# Fitting a nanobody to a helical face of a Magnetomorum transmembrane protein

The chemical problem at this site is one of mixed character. The surface is largely helical, and its leucine, methionine and phenylalanine side chains lie among lysine and arginine. A binder has to cover the greasy parts while leaving the charged groups either solvated or paired.

The target is a transmembrane protein from Candidatus Magnetomorum sp. HK-1, and the sequence shown may be only one domain of it. The binder is a 112-residue nanobody. All structures here are models, and every verdict on binding comes from a predicted score for the interface, with nothing measured.

Target sequence: MFSNRLYKILLFLIICLPAHALAQDRAQLMKAGFIAKFVQFTTWPAELSNQSDEFLITVIGKGSIHGVFEKLFKNKKFKDSPIKVKHISKVDDINNPNILFITRDMSSELNNIFEKIRNKSIMTVSDTDGFCKKGVLINFYITDKGTLHFELNSTVIKQTPLKINLLLLEIARVIH

Starting nanobody: EVQLVESGGGLVQAGGSLRLSCVASGISIKDEFLAWYRQPPGNERDWVATILWEATFYADSVKGRFTVSRDNAKNTLYLQMNSLEPEDTATYYCWDLYRNIWGQGTLVTVSS

Predicted complex (target, then binder):
Amino acid sequence: MFSNRLYKILLFLIICLPAHALAQDRAQLMKAGFIAKFVQFTTWPAELSNQSDEFLITVIGKGSIHGVFEKLFKNKKFKDSPIKVKHISKVDDINNPNILFITRDMSSELNNIFEKIRNKSIMTVSDTDGFCKKGVLINFYITDKGTLHFELNSTVIKQTPLKINLLLLEIARVIH
Amino acid sequence: EVQLVESGGGLVQAGGSLRLSCVASGISIKDEFLAWYRQPPGNERDWVATILWEATFYADSVKGRFTVSRDNAKNTLYLQMNSLEPEDTATYYCWDLYRNIWGQGTLVTVSS
């Protein structure tokens, strides 16, 4: 009686771990796909862009999503520029990217990040609950049905030098 | 309206091949994030393959046997399925990530 319930719980956990890992990997691929779409709907003003001939995507923090970006965007161009992916762990290493992806472990550094990138044409993206309300422009989330969606901070949109096509606002969850 | 319509399913013997098609209307597939999923009888929907531009990704269970591709001029997504096995029996669906739109599905039955 007692051991049967423990065995069923343990068996369930074993089965769920592989399925969870596969869903997480696919979620990272979908986020990369959405980032490509976000770039399509966004204009970086030329006078406020970085000085590189490359479109720079920087991932700050821990995790593996930068590997997915490297694979998907290999030999691709955003805004007629080759895409470069960088992975950093320190706020001081942020060097004016076009996109800054901010991972969950950077939660305590958000204010330092925002100070570092103030008034720059940088698209900030995250996948952590609450980050959009704290000032990240675009945040991915998983709905109750297990589907990937994203939210936009409307205050940050009004403050950013980026020009974002209104069609993106129509499909996003808008955070004020 | 955006629609995805799958076709090309049917009965095939193990070791055989099929090519599935997914014709899109109301949207150009050129820069869309598209995927194939399958639902085996009595089971949940499983991911099969994904394509964005020239980048393709496959589930381990189909890697080396299945190939996803598209023809932008025909606005059509393809799944070439080779070396089919009875466990490949499922209803196959195409899916557009950006709009979260599914086709109606096409049944593939692989007999031993």

Residues are numbered sequentially along each chain, without an antibody numbering scheme.

In the starting model, the binder's CDR1 lays Phe33 against the target's Leu29, Met30 and Gly33, while its Glu32 forms a salt bridge with target Lys37. CDR2 sets Leu52, Trp53 and Phe57 on the target surface running from Leu29 to Leu72 and Phe73, and pairs Glu54 with target Lys76. CDR3 brings Trp95, Leu97 and Tyr98 to the target's helix between Met30 and Lys37. Each variant is made from the running best, initially this design, and compared with it.

## Variant 1: Y98R

The predicted effect of Y98R, in CDR3, is strongly negative. The binder's Tyr98 rests against the target's Gly33, Phe34 and Lys37 and hydrogen bonds to the Gly33 backbone. With arginine there, the model cannot place the nanobody with confidence. Trading an aromatic ring for a positive charge beside the target's lysine is a plausible cause.

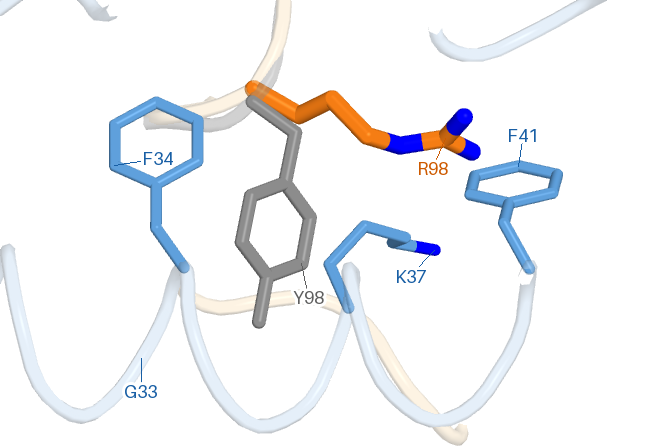
Y98R laid onto the earlier pose near target Gly33, Phe34, Lys37 and Phe41, with the old side chain gray, the new one orange and target residues blue. These views use one predicted model apiece and draw its polar contacts as dashes; some don't hold up in repeat predictions, and the text doesn't count them.

## Variant 2: L97Q

L97Q, one position earlier in the loop, is inferior by the score. The binder's Leu97 sits against target Met30 and Phe34, whereas glutamine only grazes them. Neither target side chain is a good hydrogen-bonding partner, so the amide probably gives up water for little return.

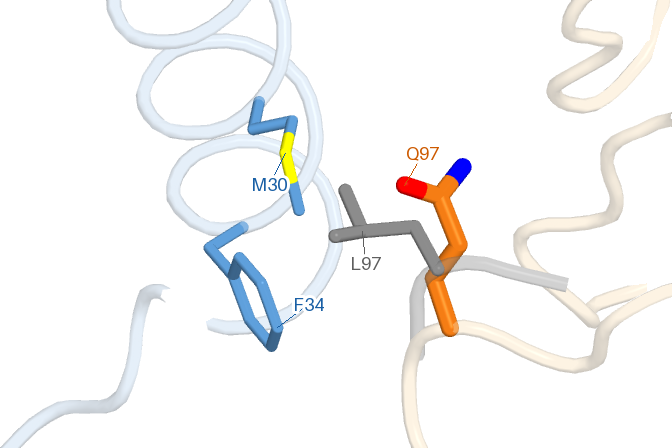
L97Q beside target Met30 and Phe34.

## Variant 3: F33T and Y98G

Together, F33T and Y98G have a large negative predicted effect, and no reliable pose emerges. The binder loses both the ring covering target Leu29 and Met30 and the ring against target Phe34 and Lys37. Threonine is much smaller than phenylalanine and glycine has no side chain, so lost packing is the likely reason, though the blame cannot be divided.

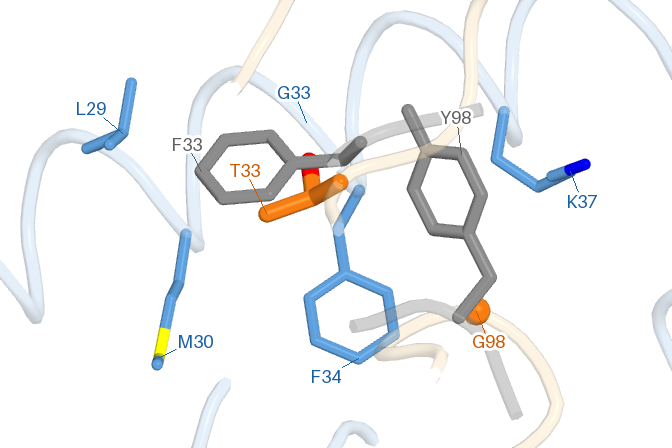
F33T and Y98G with target Leu29, Met30, Gly33, Phe34 and Lys37.

## Variant 4: F33V and Y98I

The pair F33V and Y98I is also far inferior by the score, and its placement is uncertain. The same two binder rings now give way to hydrophobic, beta-branched side chains. Greasiness alone is evidently not enough: at least one position seems to need the reach or flat face of a ring against the target helix.

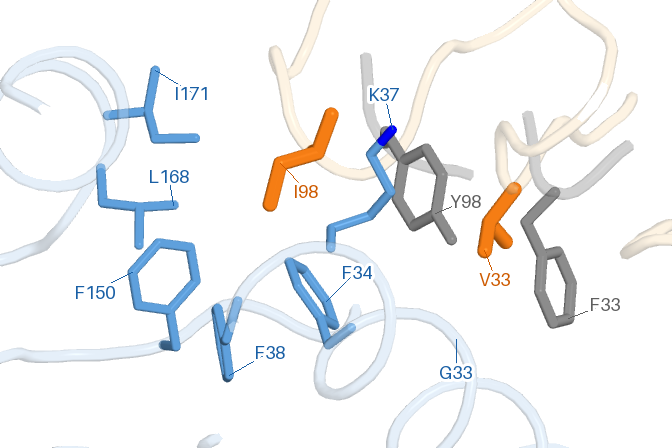
F33V and Y98I with target residues including Gly33, Phe34, Lys37, Leu168 and Ile171.

## Variant 5: N100D

For N100D, the predicted effect is essentially neutral. The binder's Asn100 in CDR3 only brushes target Thr147, and aspartate does the same. The position is probably too peripheral for the charge to matter. The starting design remains the running best.

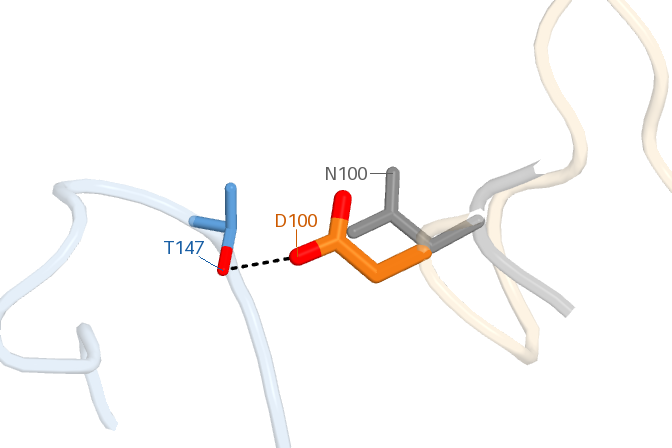
N100D near target Thr147.

## Variant 6: F33Y

F33Y has a strongly positive predicted effect and becomes the running best. Like the phenylalanine it replaces in CDR1, the binder's Tyr33 lies against target Leu29 and Met30, although the contact with target Gly33 drops away. No new hydrogen bond to the target appears for the hydroxyl, so the contacts do not explain the gain.

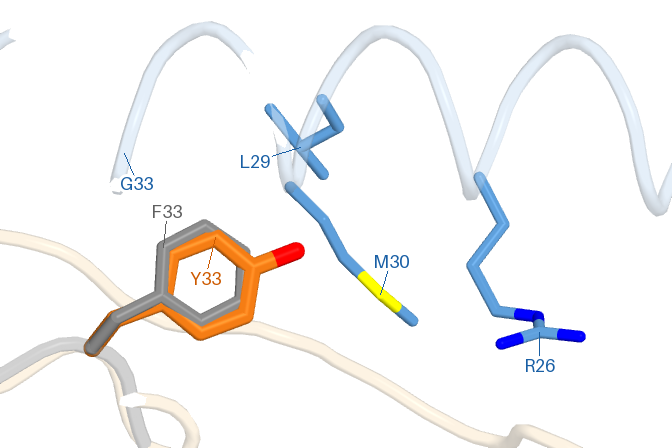
F33Y with target Arg26, Leu29, Met30 and Gly33.

## Variant 7: W95F and L97W

Combining W95F with L97W gives a variant far inferior by the score, with no dependable pose. In the running best, the binder's Trp95 and Leu97 share target Met30, and Leu97 also meets target Phe34. Shrinking one while enlarging the other keeps the patch hydrophobic but presumably spoils its shape. Either replacement could be responsible.

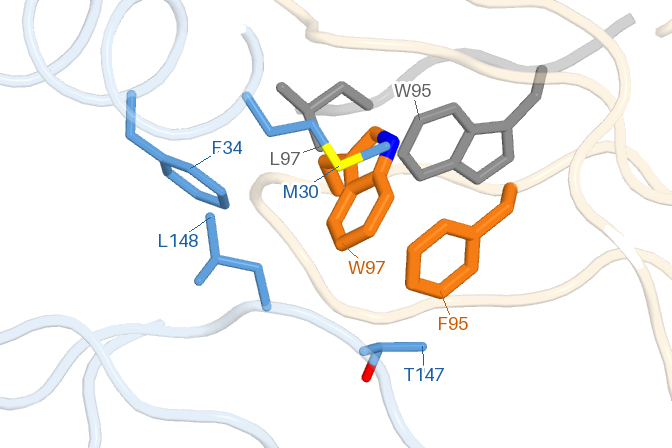
W95F and L97W with target Met30, Phe34, Thr147 and Leu148.

## Variant 8: L97N

The predicted effect of L97N is sharply negative, and the model no longer settles on a pose. Asparagine is close to leucine in size, but would present a polar amide where the binder had hydrocarbon against target Met30 and Phe34. As with glutamine, polarity looks like the difficulty.

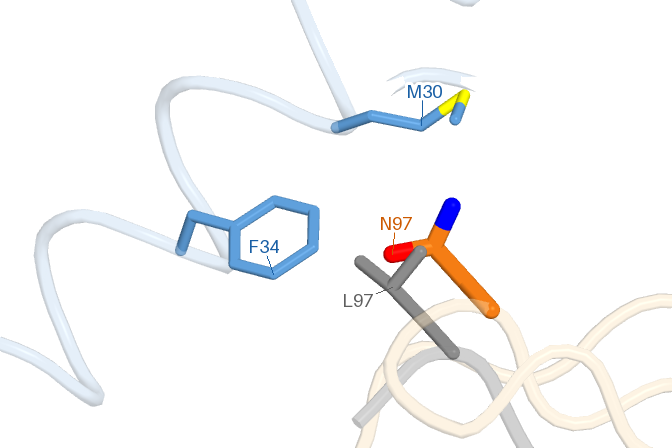
L97N beside target Met30 and Phe34.

## Variant 9: W53R

By the score, W53R in CDR2 is greatly inferior. The binder's Trp53 spreads its indole across target Ala36, Phe73 and Lys76, while the arginine variant cannot be positioned reliably. The replacement removes a broad nonpolar surface and would bring a positive charge near that lysine, and both probably cost something.

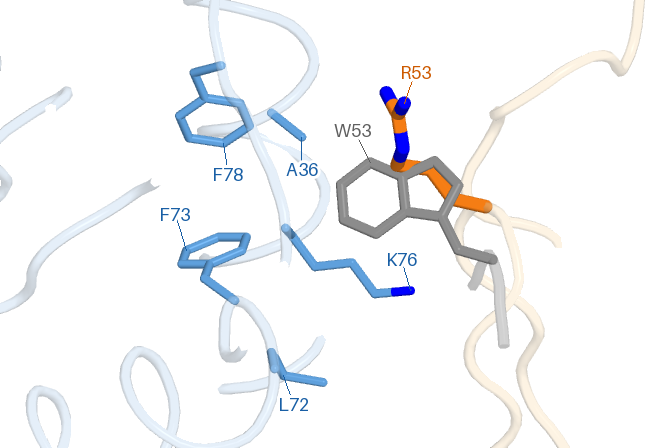
W53R with target Ala36, Leu72, Phe73, Lys76 and Phe78.

## Variant 10: Y33R

With Y33R, the predicted effect is heavily negative and the binding mode becomes uncertain. The binder's tyrosine covers target Leu29 and Met30, which offer nothing to compensate a guanidinium charge. The position appears to welcome a polar tip on an aromatic ring, but not a charge on a flexible chain. The F33Y design stays the running best.

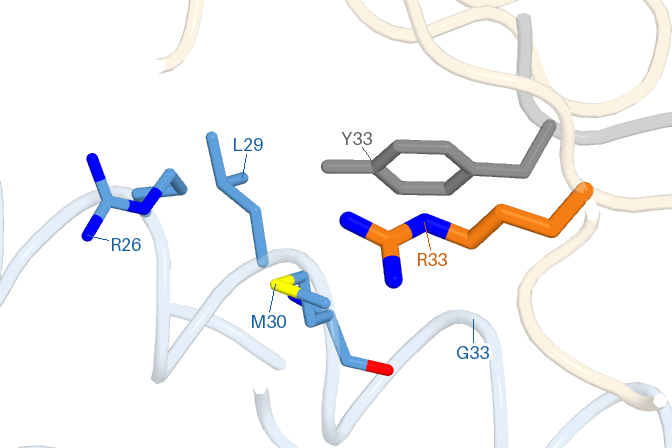
Y33R with target Arg26, Leu29, Met30 and Gly33.

## Variant 11: Y98F and R99A

Y98F with R99A is superior by the score, and both replacements join Tyr33 in the running best. The binder's Phe98 lacks the tyrosine's hydrogen bond and packing with target Gly33. It keeps target Phe34 and Lys37 and now also reaches Phe41, Leu168 and Ile171. Binder position 99 makes no persistent target contact as either arginine or alanine.

The pose shifts as well. The binder's Glu32 now packs against target Lys37, and its framework Trp47 meets target Leu22. Its Leu52 moves from target Leu72 to Leu29, which binder Thr50 leaves. A tempting reading is that dropping the hydroxyl lets the ring settle into a hydrophobic pocket, but the two replacements come together and neither can be credited alone.

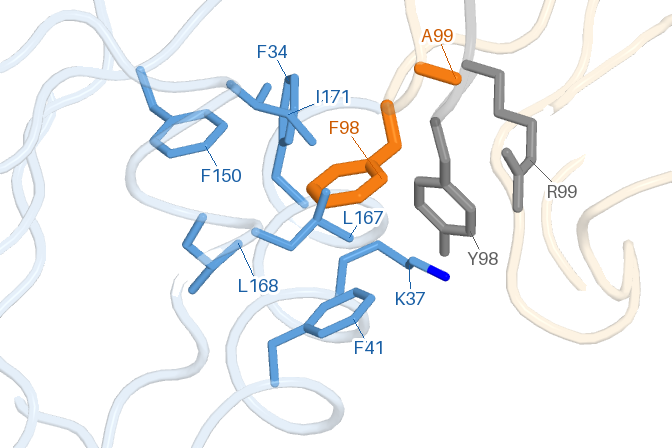
Y98F and R99A with target residues including Phe34, Lys37, Phe41, Leu168 and Ile171.

## Variant 12: L97N

Made in this new background, L97N has a negative predicted effect. This time the complex holds, and the binder's Asn97 lies against target Met30 and Phe34 just as leucine does. The penalty is milder than before, perhaps because the rest of the interface is better anchored. Touching the same residues is not enough, presumably because an amide is costly to bury there.

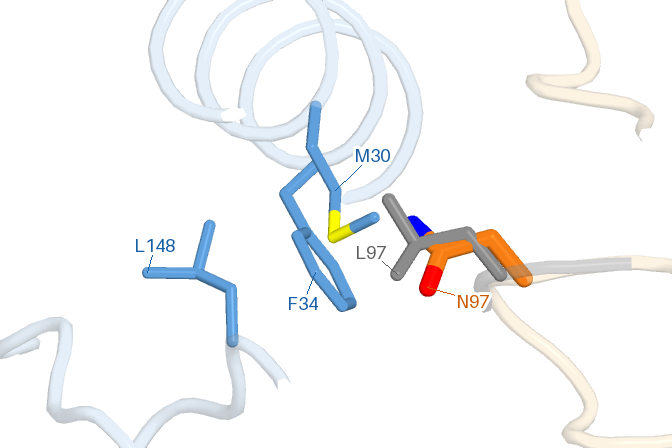
L97N with target Met30, Phe34 and Leu148.

## Variant 13: F98V

F98V proves far inferior by the score. The binder's Val98 still touches target Phe34 and Lys37 but falls short of Phe41, Leu168 and Ile171. Binder Glu32 also loses its packing against that lysine. As a single replacement, this shows that the prediction depends heavily on the side chain at 98, most likely because a ring can fill space that valine leaves empty.

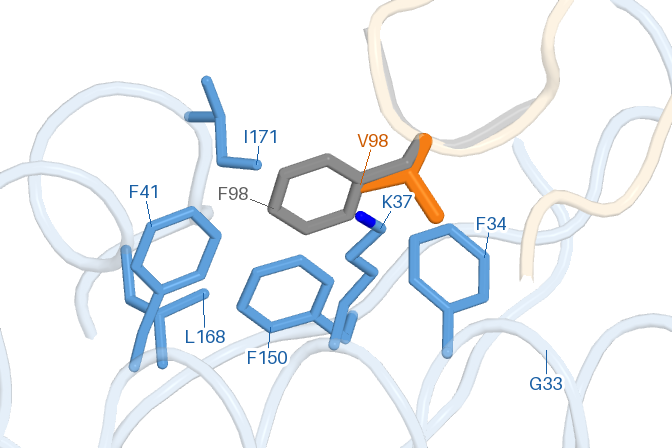
F98V with target residues including Phe34, Lys37, Phe41, Leu168 and Ile171.

## Variant 14: L52Q and L97D

The joint predicted effect of L52Q and L97D is strongly negative, leaving no trustworthy pose. In the running best, the binder's Leu52 lies on target Leu29, Ala32 and Gly33, and its Leu97 on target Met30 and Phe34. Both nonpolar patches would now face polar groups, one of them charged. The aspartate is suspect given the earlier results at 97, but its share is not isolated.

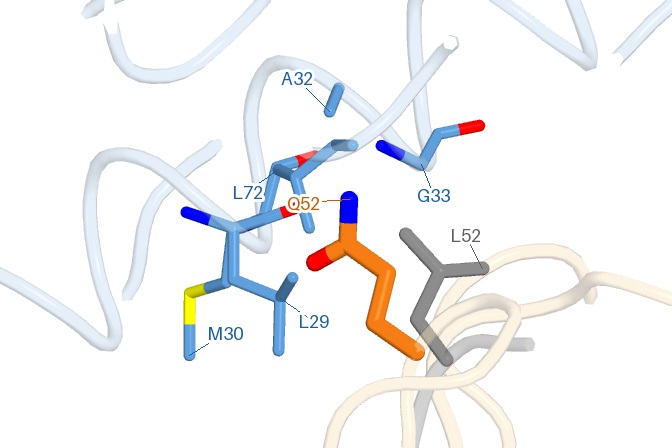
L52Q laid onto the earlier pose, with target Leu29, Met30, Ala32, Gly33 and Leu72.

## Variant 15: F57L

The predicted effect of F57L is positive, and it is carried into the running best. Since the pose shifted, the binder's Phe57 in CDR2 has rested on target Asp25 and Arg26. Leucine keeps both and adds target Leu22 and Leu29, while the binder's framework Tyr37 gains a hydrogen bond to Arg26. The smaller, branched side chain seems to fit between these helical residues better than a flat ring does.

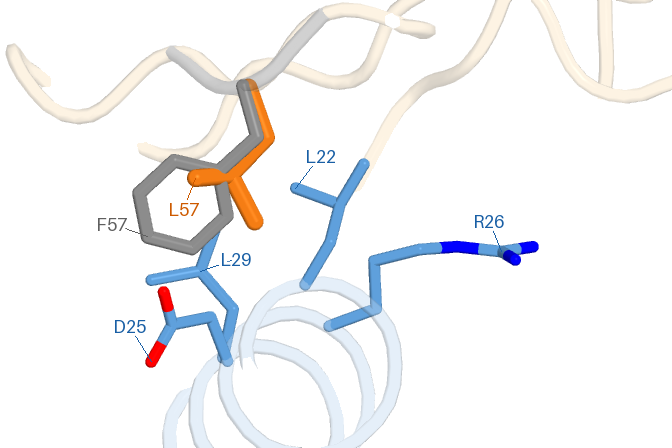
F57L with target Leu22, Asp25, Arg26 and Leu29.

## Variant 16: L52M and A55V

L52M together with A55V, both in CDR2, is inferior by the score, and by a wide margin. The binder's Met52 keeps target Leu29 but exchanges Ala32 and Gly33 for Met30. Its Ala55 sits on target Leu29, whereas Val55 only skims target Leu72.

The pose moves, taking the binder's Tyr33 off target Leu29 and Met30 and onto Gly33 and Lys37. Binder Glu32 stops packing against that lysine. Tyr33 gains a hydrogen bond to the target's Gly33 backbone, which evidently does not make up for the losses. Longer or bulkier side chains may push this loop out of register, though neither replacement is tested alone.

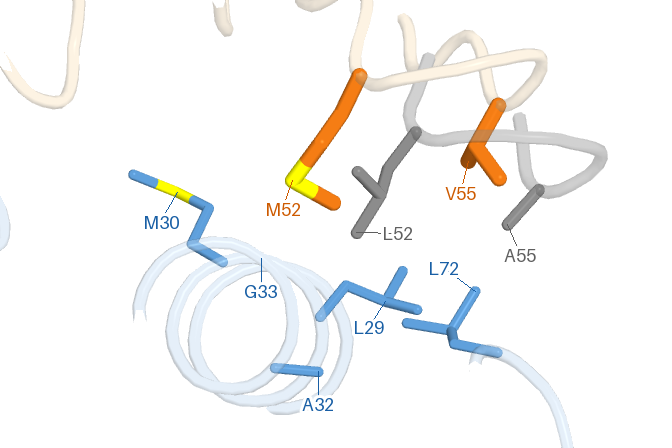
L52M and A55V with target Leu29, Met30, Ala32, Gly33 and Leu72.

## The resulting design

The best design overall is variant 15, which carries F33Y, F57L, Y98F and R99A. It is far superior to the start by the score, and its interface is predicted with confidence.

Final nanobody: EVQLVESGGGLVQAGGSLRLSCVASGISIKDEYLAWYRQPPGNERDWVATILWEATLYADSVKGRFTVSRDNAKNTLYLQMNSLEPEDTATYYCWDLFANIWGQGTLVTVSS

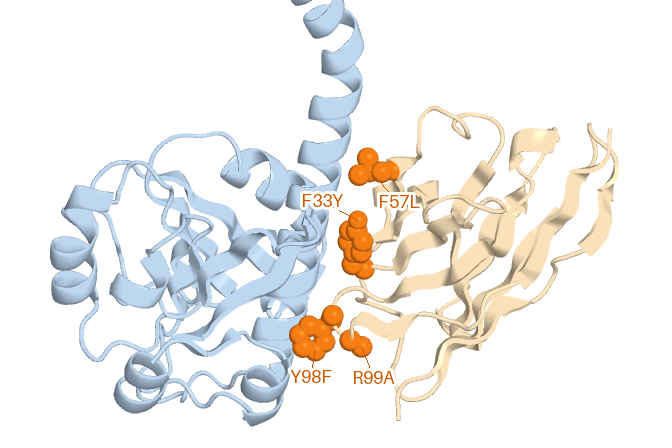
The whole final complex, with the target pale blue, the binder pale orange and the side chains that differ from the start as orange spheres.

## What this target wants from a binder

The predictions favor closely fitted hydrophobic cover along the target's helix from Leu22 to Phe41. Binder position 98 does best with an aromatic ring: phenylalanine, introduced alongside Ala99, reaches the pocket lined by target Phe34, Phe41, Leu168 and Ile171. At binder position 33, over target Leu29 and Met30, tyrosine is preferred. Leucine suits position 97, against target Met30 and Phe34, and position 57, between target Leu22 and Leu29. Position 53 favors tryptophan over arginine against the target's Ala36, Leu72, Phe73 and Lys76.

The binder's Leu52, Ala55 and Trp95 complete the packing and look worth keeping, although they change only in paired replacements. Polar contacts flank this core in the model, with binder Glu32 and Glu54 pairing with target Lys37 and Lys76, and binder Tyr37 bonding to target Arg26. None of those three binder residues is tested directly.

The predictions disfavor arginine at binder positions 33, 53 and 98, polar side chains at 97, and a short side chain at 98. They also caution against assuming that more bulk or another hydrogen bond will help, since the modelled interface responds mainly to how well each side chain fits its patch.